# Antibody swaps against ThiS

The starting design was an antibody Fv that the modelling could not place reliably on its target, the sulfur carrier protein ThiS from Buchnera aphidicola. Structures and binding effects alike were computed from modelled interfaces, not measured.

Target sequence: MIKIWVNDSQIKLNIPYSISNLIDTLKLDINGIAFAVNSTVISDSNWINNFLKDGDKIVVFHAINGG

Starting design: VH: QVQLQQWGAGLLKPSETLSLTCAVYGGSVNSGYLSWIRQPPGKGLEWIGEIYRSTITNYNPSLKSRVTISVDTSKNQFSLKLSSVTAADTAVYYCARRNYGLGPYDFDNWGQGTLVTVSS VL: DVVMTQSPLSLPVTPGEPASISCRSSQSLLNDVDLSLLDWYLQKPGQSPQLLIYLASYRASGVPDRFSGSGSGTDFTLKISRVEAEDVGVYYCMQTYHLPYTFGQGTKVEIK

A model of the two together, with the target as the first chain:
Amino acid sequence: MIKIWVNDSQIKLNIPYSISNLIDTLKLDINGIAFAVNSTVISDSNWINNFLKDGDKIVVFHAINGG
Amino acid sequence: QVQLQQWGAGLLKPSETLSLTCAVYGGSVNSGYLSWIRQPPGKGLEWIGEIYRSTITNYNPSLKSRVTISVDTSKNQFSLKLSSVTAADTAVYYCARRNYGLGPYDFDNWGQGTLVTVSS
Amino acid sequence: DVVMTQSPLSLPVTPGEPASISCRSSQSLLNDVDLSLLDWYLQKPGQSPQLLIYLASYRASGVPDRFSGSGSGTDFTLKISRVEAEDVGVYYCMQTYHLPYTFGQGTKVEIK
């Protein structure tokens, strides 16, 4: 069990847990979204390979047009 | 639990396009990563590529110019197209679904395999 | 591409005895949270591959506890504590950290 923050909301998760798992759990529409984990933007080719750890701060934002 | 069933033409001539379809039962094509893997007869496994949420694709660079993986969400199916085949493309082709962290993670959901033979 | 090297390539076993298979990666599979993205599969004769172990040491659902995985970074081991007749087939390691994902050559386990 780990605790993470998604846009200032706390979520409890069982490890192992990736960004792609988070997308599926939160049922996010992935059109134009991006993720930063502890201020580092994570490429969509690496969402399945990026595993979360206790205390991770995740920011979900829209990055339309490379943004 | 989740099951994958696949089908497609098993005999091709050189230069034709390989086309296989995989249906997902007990789960959604919009959950997890959907993959194709192949195995030449008597040989090891080669990852072809994957698709996530119908749009995010990763292809093996050795095949990238010839490969398209796509999803039909209305039928809960995904497909592989491999253009310009040669005898080197003869293999058993598997579809698979990988889903980290929400249960049994990995390729635990594999199709039954389809032998595709490309004549010389 | 990351090269995955298995040894032995052929492993005759006697039922009830232990078995061990090695897998080495040409690049580290260890990520920033100390997980190694290395999976083990068994392909039984005439069947599709099935997952045994993921992230180097986690048993997949329904896999007997006689199967265990260990190792980190570049060197990994699959162990079967007591081989049963149903364990015959070809075992593959697979790395899922570096694109393109790659498999080992396979280790054929058979009853002698």

Residues are numbered sequentially along each chain, not by an antibody numbering scheme. Each step tested one swap against the baseline, the best design up to that point.

## Heavy-chain G101→L

The first swap put leucine in place of heavy-chain G101, a CDR-H3 glycine with no assignable contacts. Predicted affinity stayed about level. The pose remained uncertain, so nothing could be said about what the leucine touched, and the starting design stayed the baseline.

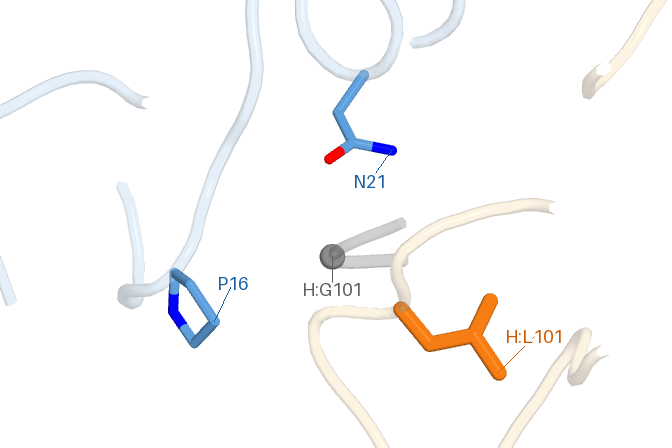
Heavy-chain G101→L near target P16 and N21, with the old residue in gray, the new one in orange and the target's residues in blue. Here and below, any dashes link polar atoms that lie close in one sampled model; the discussion ignores those that don't recur across predictions.

## Light-chain L37→Y

Light-chain L37, in CDR-L1, likewise had no known partners when it was changed to tyrosine. The swap was predicted to weaken binding and was dropped. A rigid, polar ring may have fitted less well than leucine, but with neither design reliably placed, no contact could account for the loss.

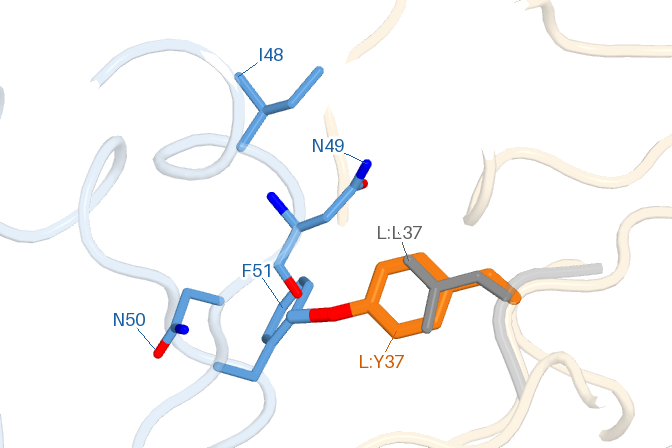
Light-chain L37→Y with target I48, N49, N50 and F51.

## Light-chain V33→A

Elsewhere in the still unplaced CDR-L1, light-chain V33 was trimmed to alanine. Predicted affinity rose, and this design became the baseline. It also adopted a credible pose, with A33 packed against target F51. Removing valine's two methyl branches may have let the loop lie closer to that aromatic ring.

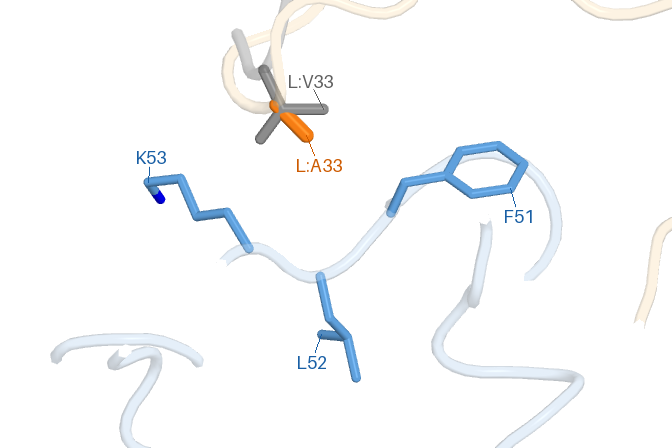
Light-chain V33→A with target F51, L52 and K53.

## Heavy-chain Y33→W

Heavy-chain Y33, in CDR-H1, lay against target I48 and hydrogen-bonded to its backbone. Replacing it with tryptophan was predicted to strengthen binding, and the swap was kept.

W33 gave up that bond for one to target S20 and packed against S20, W47 and I48. The broader indole probably covered this patch more fully while still offering a donor. Other contacts appeared too: heavy-chain Y52 met target D24, heavy-chain R53 hydrogen-bonded to the backbone of target I23, and the backbone of light-chain Y97 bonded to target N49.

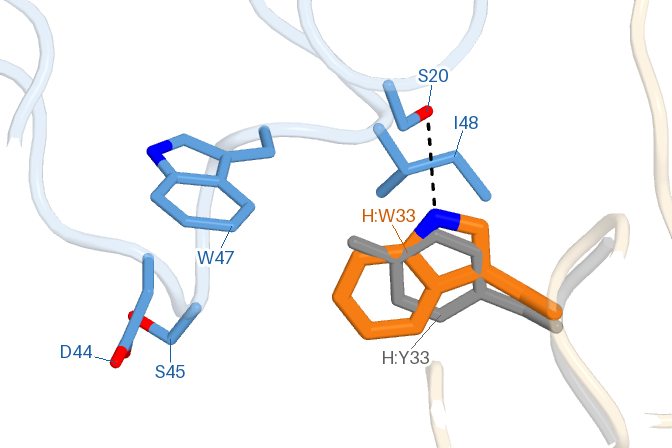
Heavy-chain Y33→W with target S20, D44, S45, W47 and I48.

## Light-chain T96→Y

Light-chain T96, in CDR-L3, only grazed target N49. With tyrosine there, predicted affinity was essentially unchanged. The ring made the same marginal contact, suggesting that its extra bulk did not point toward the target. Threonine stayed.

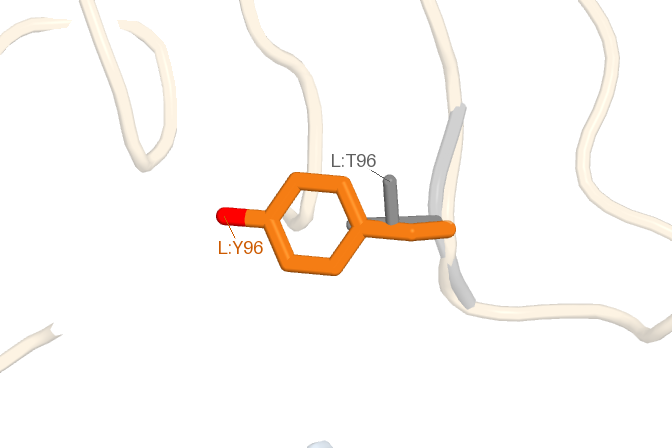
Light-chain T96→Y, with no target residue near enough to draw.

## Light-chain L35→I

This step exchanged light-chain L35, which rested on target F51 from CDR-L1, for its isomer isoleucine. The prediction for binding hardly moved, and leucine was retained. I35 also rested on F51, so the contact seemed to need a hydrophobic surface more than a particular branching pattern.

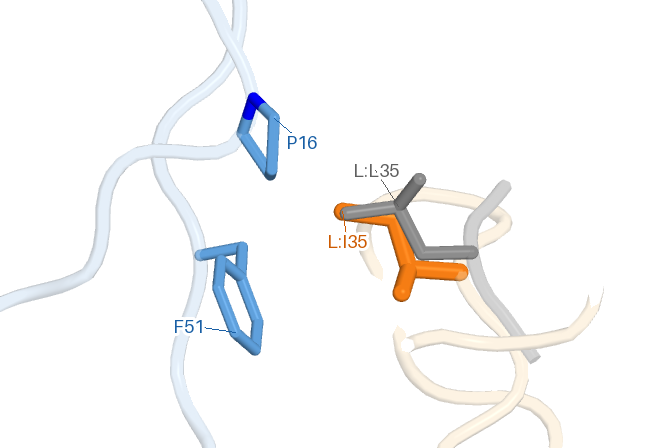
Light-chain L35→I with target P16 and F51.

## Light-chain T96→I

Light-chain T96, at the fringe of target N49, was next changed to isoleucine. No real change in binding was predicted, and the baseline stood. I96 hydrogen-bonded to N49 through its backbone, which any residue could in principle supply. As with tyrosine, the side chain appeared to contribute little.

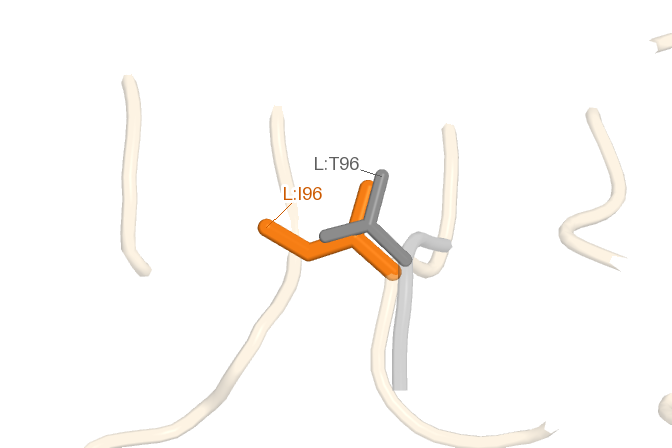
Light-chain T96→I, with no target residue within drawing range.

## Light-chain D32→E

Light-chain D32, in CDR-L1, brushed target K53. Glutamate kept the negative charge and added a methylene, and predicted affinity held steady. Despite its longer reach, E32 still only brushed the lysine and formed no salt bridge. The swap was not carried forward.

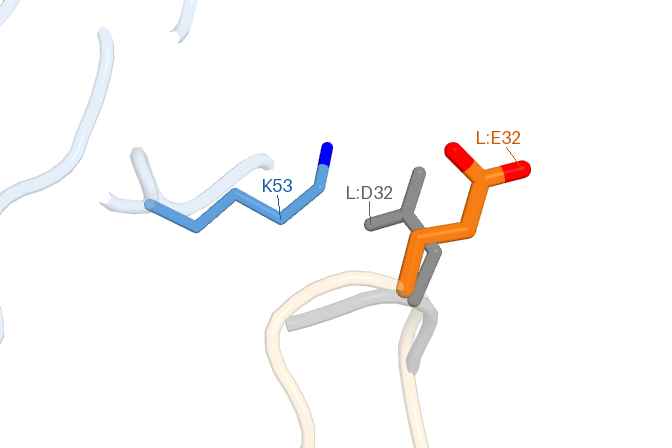
Light-chain D32→E with target K53.

## Heavy-chain G101→A

In the baseline pose, heavy-chain G101 made faint contact with target P16. Adding a methyl group left predicted binding much as it was, so glycine remained. A101 skimmed target N21 instead, while the neighbouring heavy-chain L102 lost its packing on N21. The small rearrangement apparently brought no net benefit.

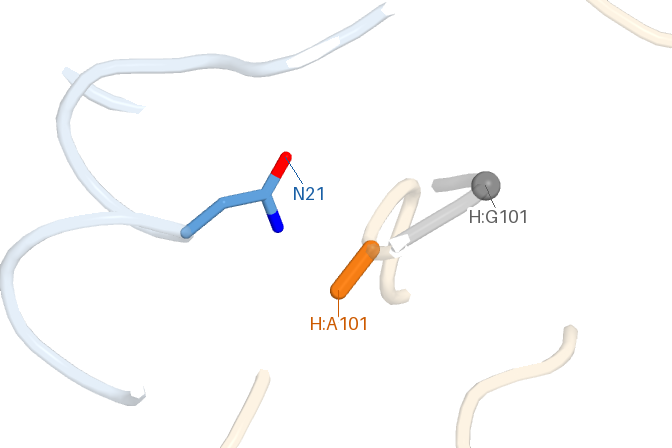
Heavy-chain G101→A with target N21.

## Light-chain L37→F

Light-chain L37 packed against target N49 and F51 when it was replaced by phenylalanine. Predicted affinity fell, and the swap was discarded.

F37 kept both partners and light-chain L35 gained target P16, but light-chain A33 lost its contact with F51. The ring may have displaced the loop from its fit around F51. Since tyrosine had also lowered predicted affinity here, aromatic bulk was a likelier cause than the hydroxyl.

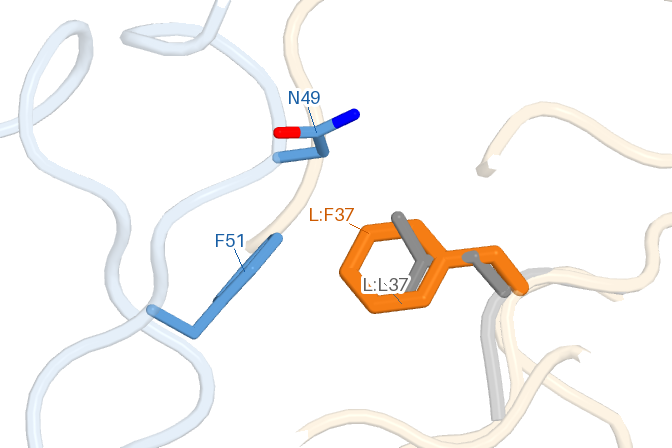
Light-chain L37→F with target N49 and F51.

## Heavy-chain L102→I

Heavy-chain L102, in CDR-H3, lay against target Y17 and N21. Isoleucine made little difference to predicted binding and was not adopted. It kept Y17 but lost N21, which suggested that packing on the asparagine from this position was dispensable.

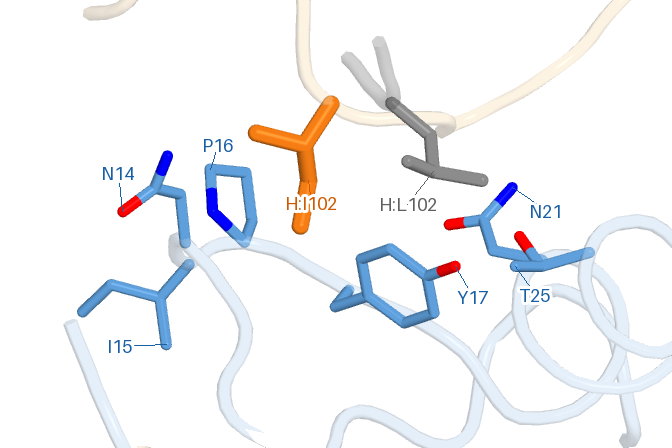
Heavy-chain L102→I with target N14, I15, P16, Y17, N21 and T25.

## Light-chain Y97→F

Light-chain Y97, in CDR-L3, packed on target N49 and hydrogen-bonded to it through its own backbone. Removing the hydroxyl was predicted to be about neutral. F97 preserved both interactions, as expected if the ring and main chain did the work. The baseline kept its tyrosine.

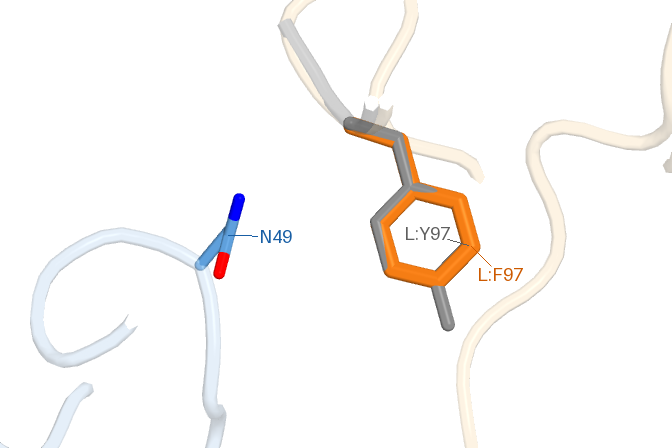
Light-chain Y97→F with target N49.

## Light-chain L35→Y

Light-chain L35, still against target F51, was enlarged to tyrosine. Predicted affinity came out about the same, and leucine stayed.

Y35 reached target P16 as well as F51, and light-chain N31 gained a hydrogen bond to the backbone of target N49. However, heavy-chain N58 lost both its packing on target S45 and its bond to that residue's backbone. The gains on one side may have been offset on the other.

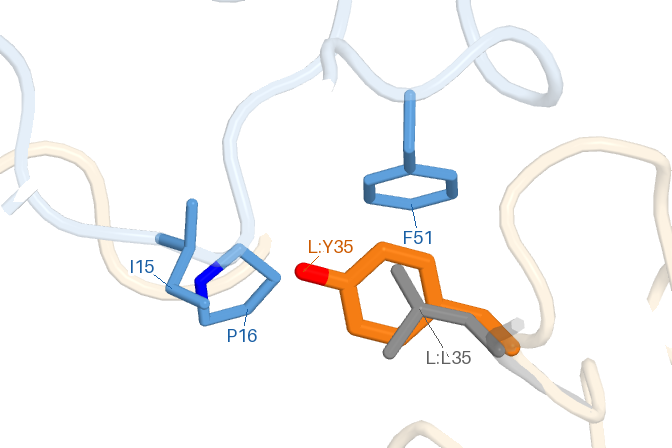
Light-chain L35→Y with target I15, P16 and F51.

## Light-chain L99→F

Light-chain L99, in CDR-L3, had no consistent contact with the target. A phenylalanine there was predicted to strengthen binding and entered the baseline. F99 only grazed target S45, N46 and N49, too little to explain the gain clearly. It may have filled space at the edge of the interface or steadied the neighbouring loops.

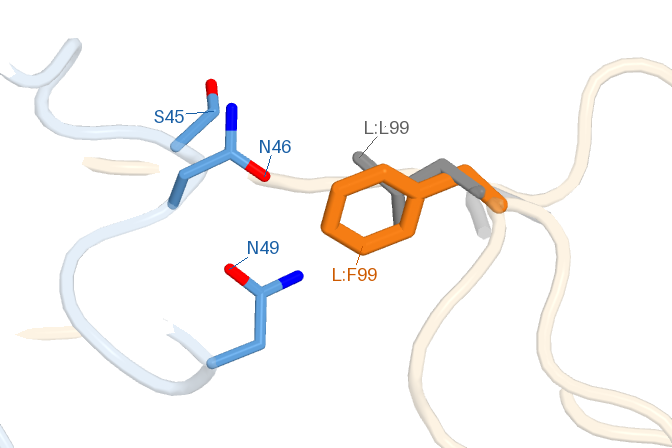
Light-chain L99→F with target S45, N46 and N49.

## Heavy-chain Y100→E

Heavy-chain Y100, in CDR-H3, packed against target F51, and its backbone hydrogen-bonded to target N21. Predicted affinity fell with glutamate in its place, so tyrosine was retained.

E100 had neither interaction and made only glancing contact with N21. Heavy-chain W33 also lost its packing on target W47. A charged carboxylate was probably a poor substitute for a ring beside F51, and the disturbance seemed to spread beyond the swapped residue.

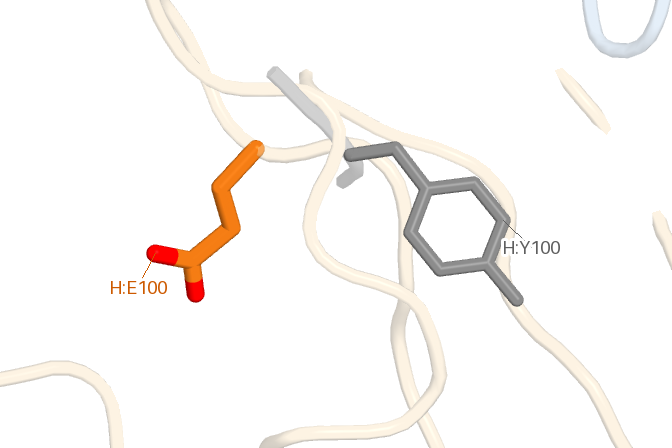
Heavy-chain Y100→E, with the old binder laid onto the new pose and no target residue near enough to draw.

## Heavy-chain Y52→F

Heavy-chain Y52, in CDR-H2, packed against target S20, I23, D24 and W47, and hydrogen-bonded to D24 and the backbone of S20. Taking away its hydroxyl was predicted to weaken binding, and the baseline stood.

F52 kept all the packing, and light-chain F99 settled against target S45, but both hydrogen bonds disappeared. That pointed to the hydroxyl as the valuable group, in contrast to light-chain Y97, whose hydrogen bond came from the backbone.

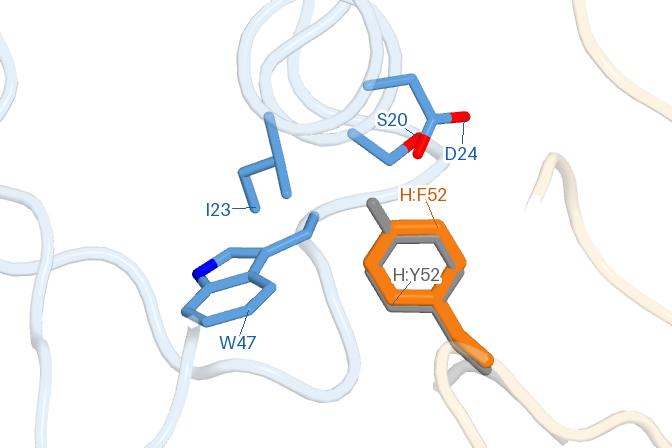
Heavy-chain Y52→F with target S20, I23, D24 and W47.

## Light-chain D32→R

This step reversed the charge of light-chain D32, which still lay just within reach of target K53. Predicted affinity rose, and the arginine was kept.

R32 formed a salt bridge with target D56, although it also brought a positive charge close to K53. Light-chain L35 gained packing on target P16, while heavy-chain Y52 lost target I23. The salt bridge likely outweighed the repulsion. Glutamate's earlier lack of effect fitted the idea that extra length needed a positive charge to be useful here.

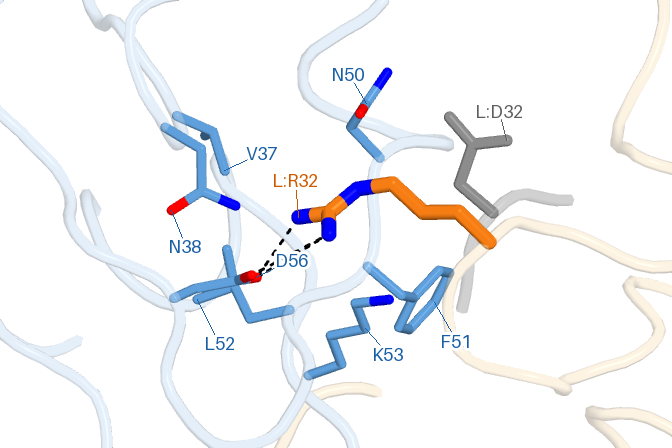
Light-chain D32→R with target V37, N38, N50, F51, L52, K53 and D56.

## The resulting design

The best design overall combined heavy-chain Y33→W with light-chain D32→R/V33→A/L99→F. It was predicted to bind far more strongly than the starting design, and its interface was modelled with confidence.

Final design: VH: QVQLQQWGAGLLKPSETLSLTCAVYGGSVNSGWLSWIRQPPGKGLEWIGEIYRSTITNYNPSLKSRVTISVDTSKNQFSLKLSSVTAADTAVYYCARRNYGLGPYDFDNWGQGTLVTVSS VL: DVVMTQSPLSLPVTPGEPASISCRSSQSLLNRADLSLLDWYLQKPGQSPQLLIYLASYRASGVPDRFSGSGSGTDFTLKISRVEAEDVGVYYCMQTYHFPYTFGQGTKVEIK

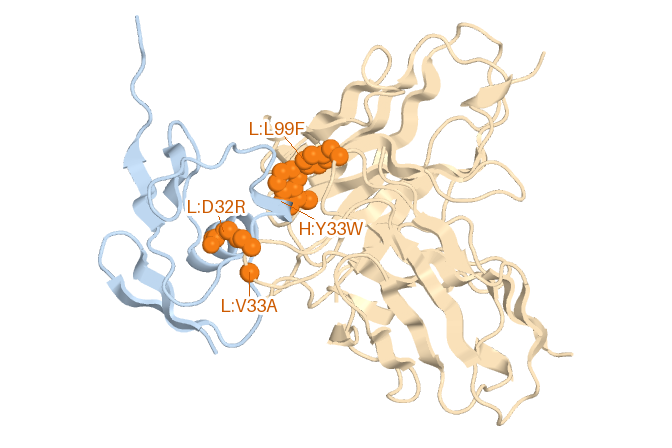
The whole final complex, with the target in pale blue, the binder in pale orange and the side chains that differ from the start as orange spheres.

## What the predictions favor against ThiS

Around target S20, D24, W47 and I48, the predictions favor aromatics that can also hydrogen-bond: tryptophan at heavy-chain 33 and tyrosine, with its hydroxyl, at heavy-chain 52. Several heavy-chain residues that were never varied completed this patch. The G32 backbone bonded to target D24, R53 formed a salt bridge with D24 and contacted target L28 and I30, I56 packed on target I30, D44 and W47, and N58 bonded to the backbone of target S45.

Around target F51 and P16, they favor a hydrophobic light-chain surface, with a small alanine at 33 and leucine at 37. Position 35 accepted leucine, isoleucine or tyrosine, and the untested light-chain L55 and Y58 added packing. Nearby, they favor arginine at light-chain 32 to pair with target D56.

Target N49 was held by the backbone of light-chain 97, where tyrosine and phenylalanine served about equally. Phenylalanine was preferred to leucine at light-chain 99, for unclear reasons. The swaps tried at light-chain 96 and heavy-chain 101 and 102 made little predicted difference.

The predictions argue against an aromatic ring at light-chain 37, glutamate in place of heavy-chain Y100, and removing the hydroxyl of heavy-chain Y52.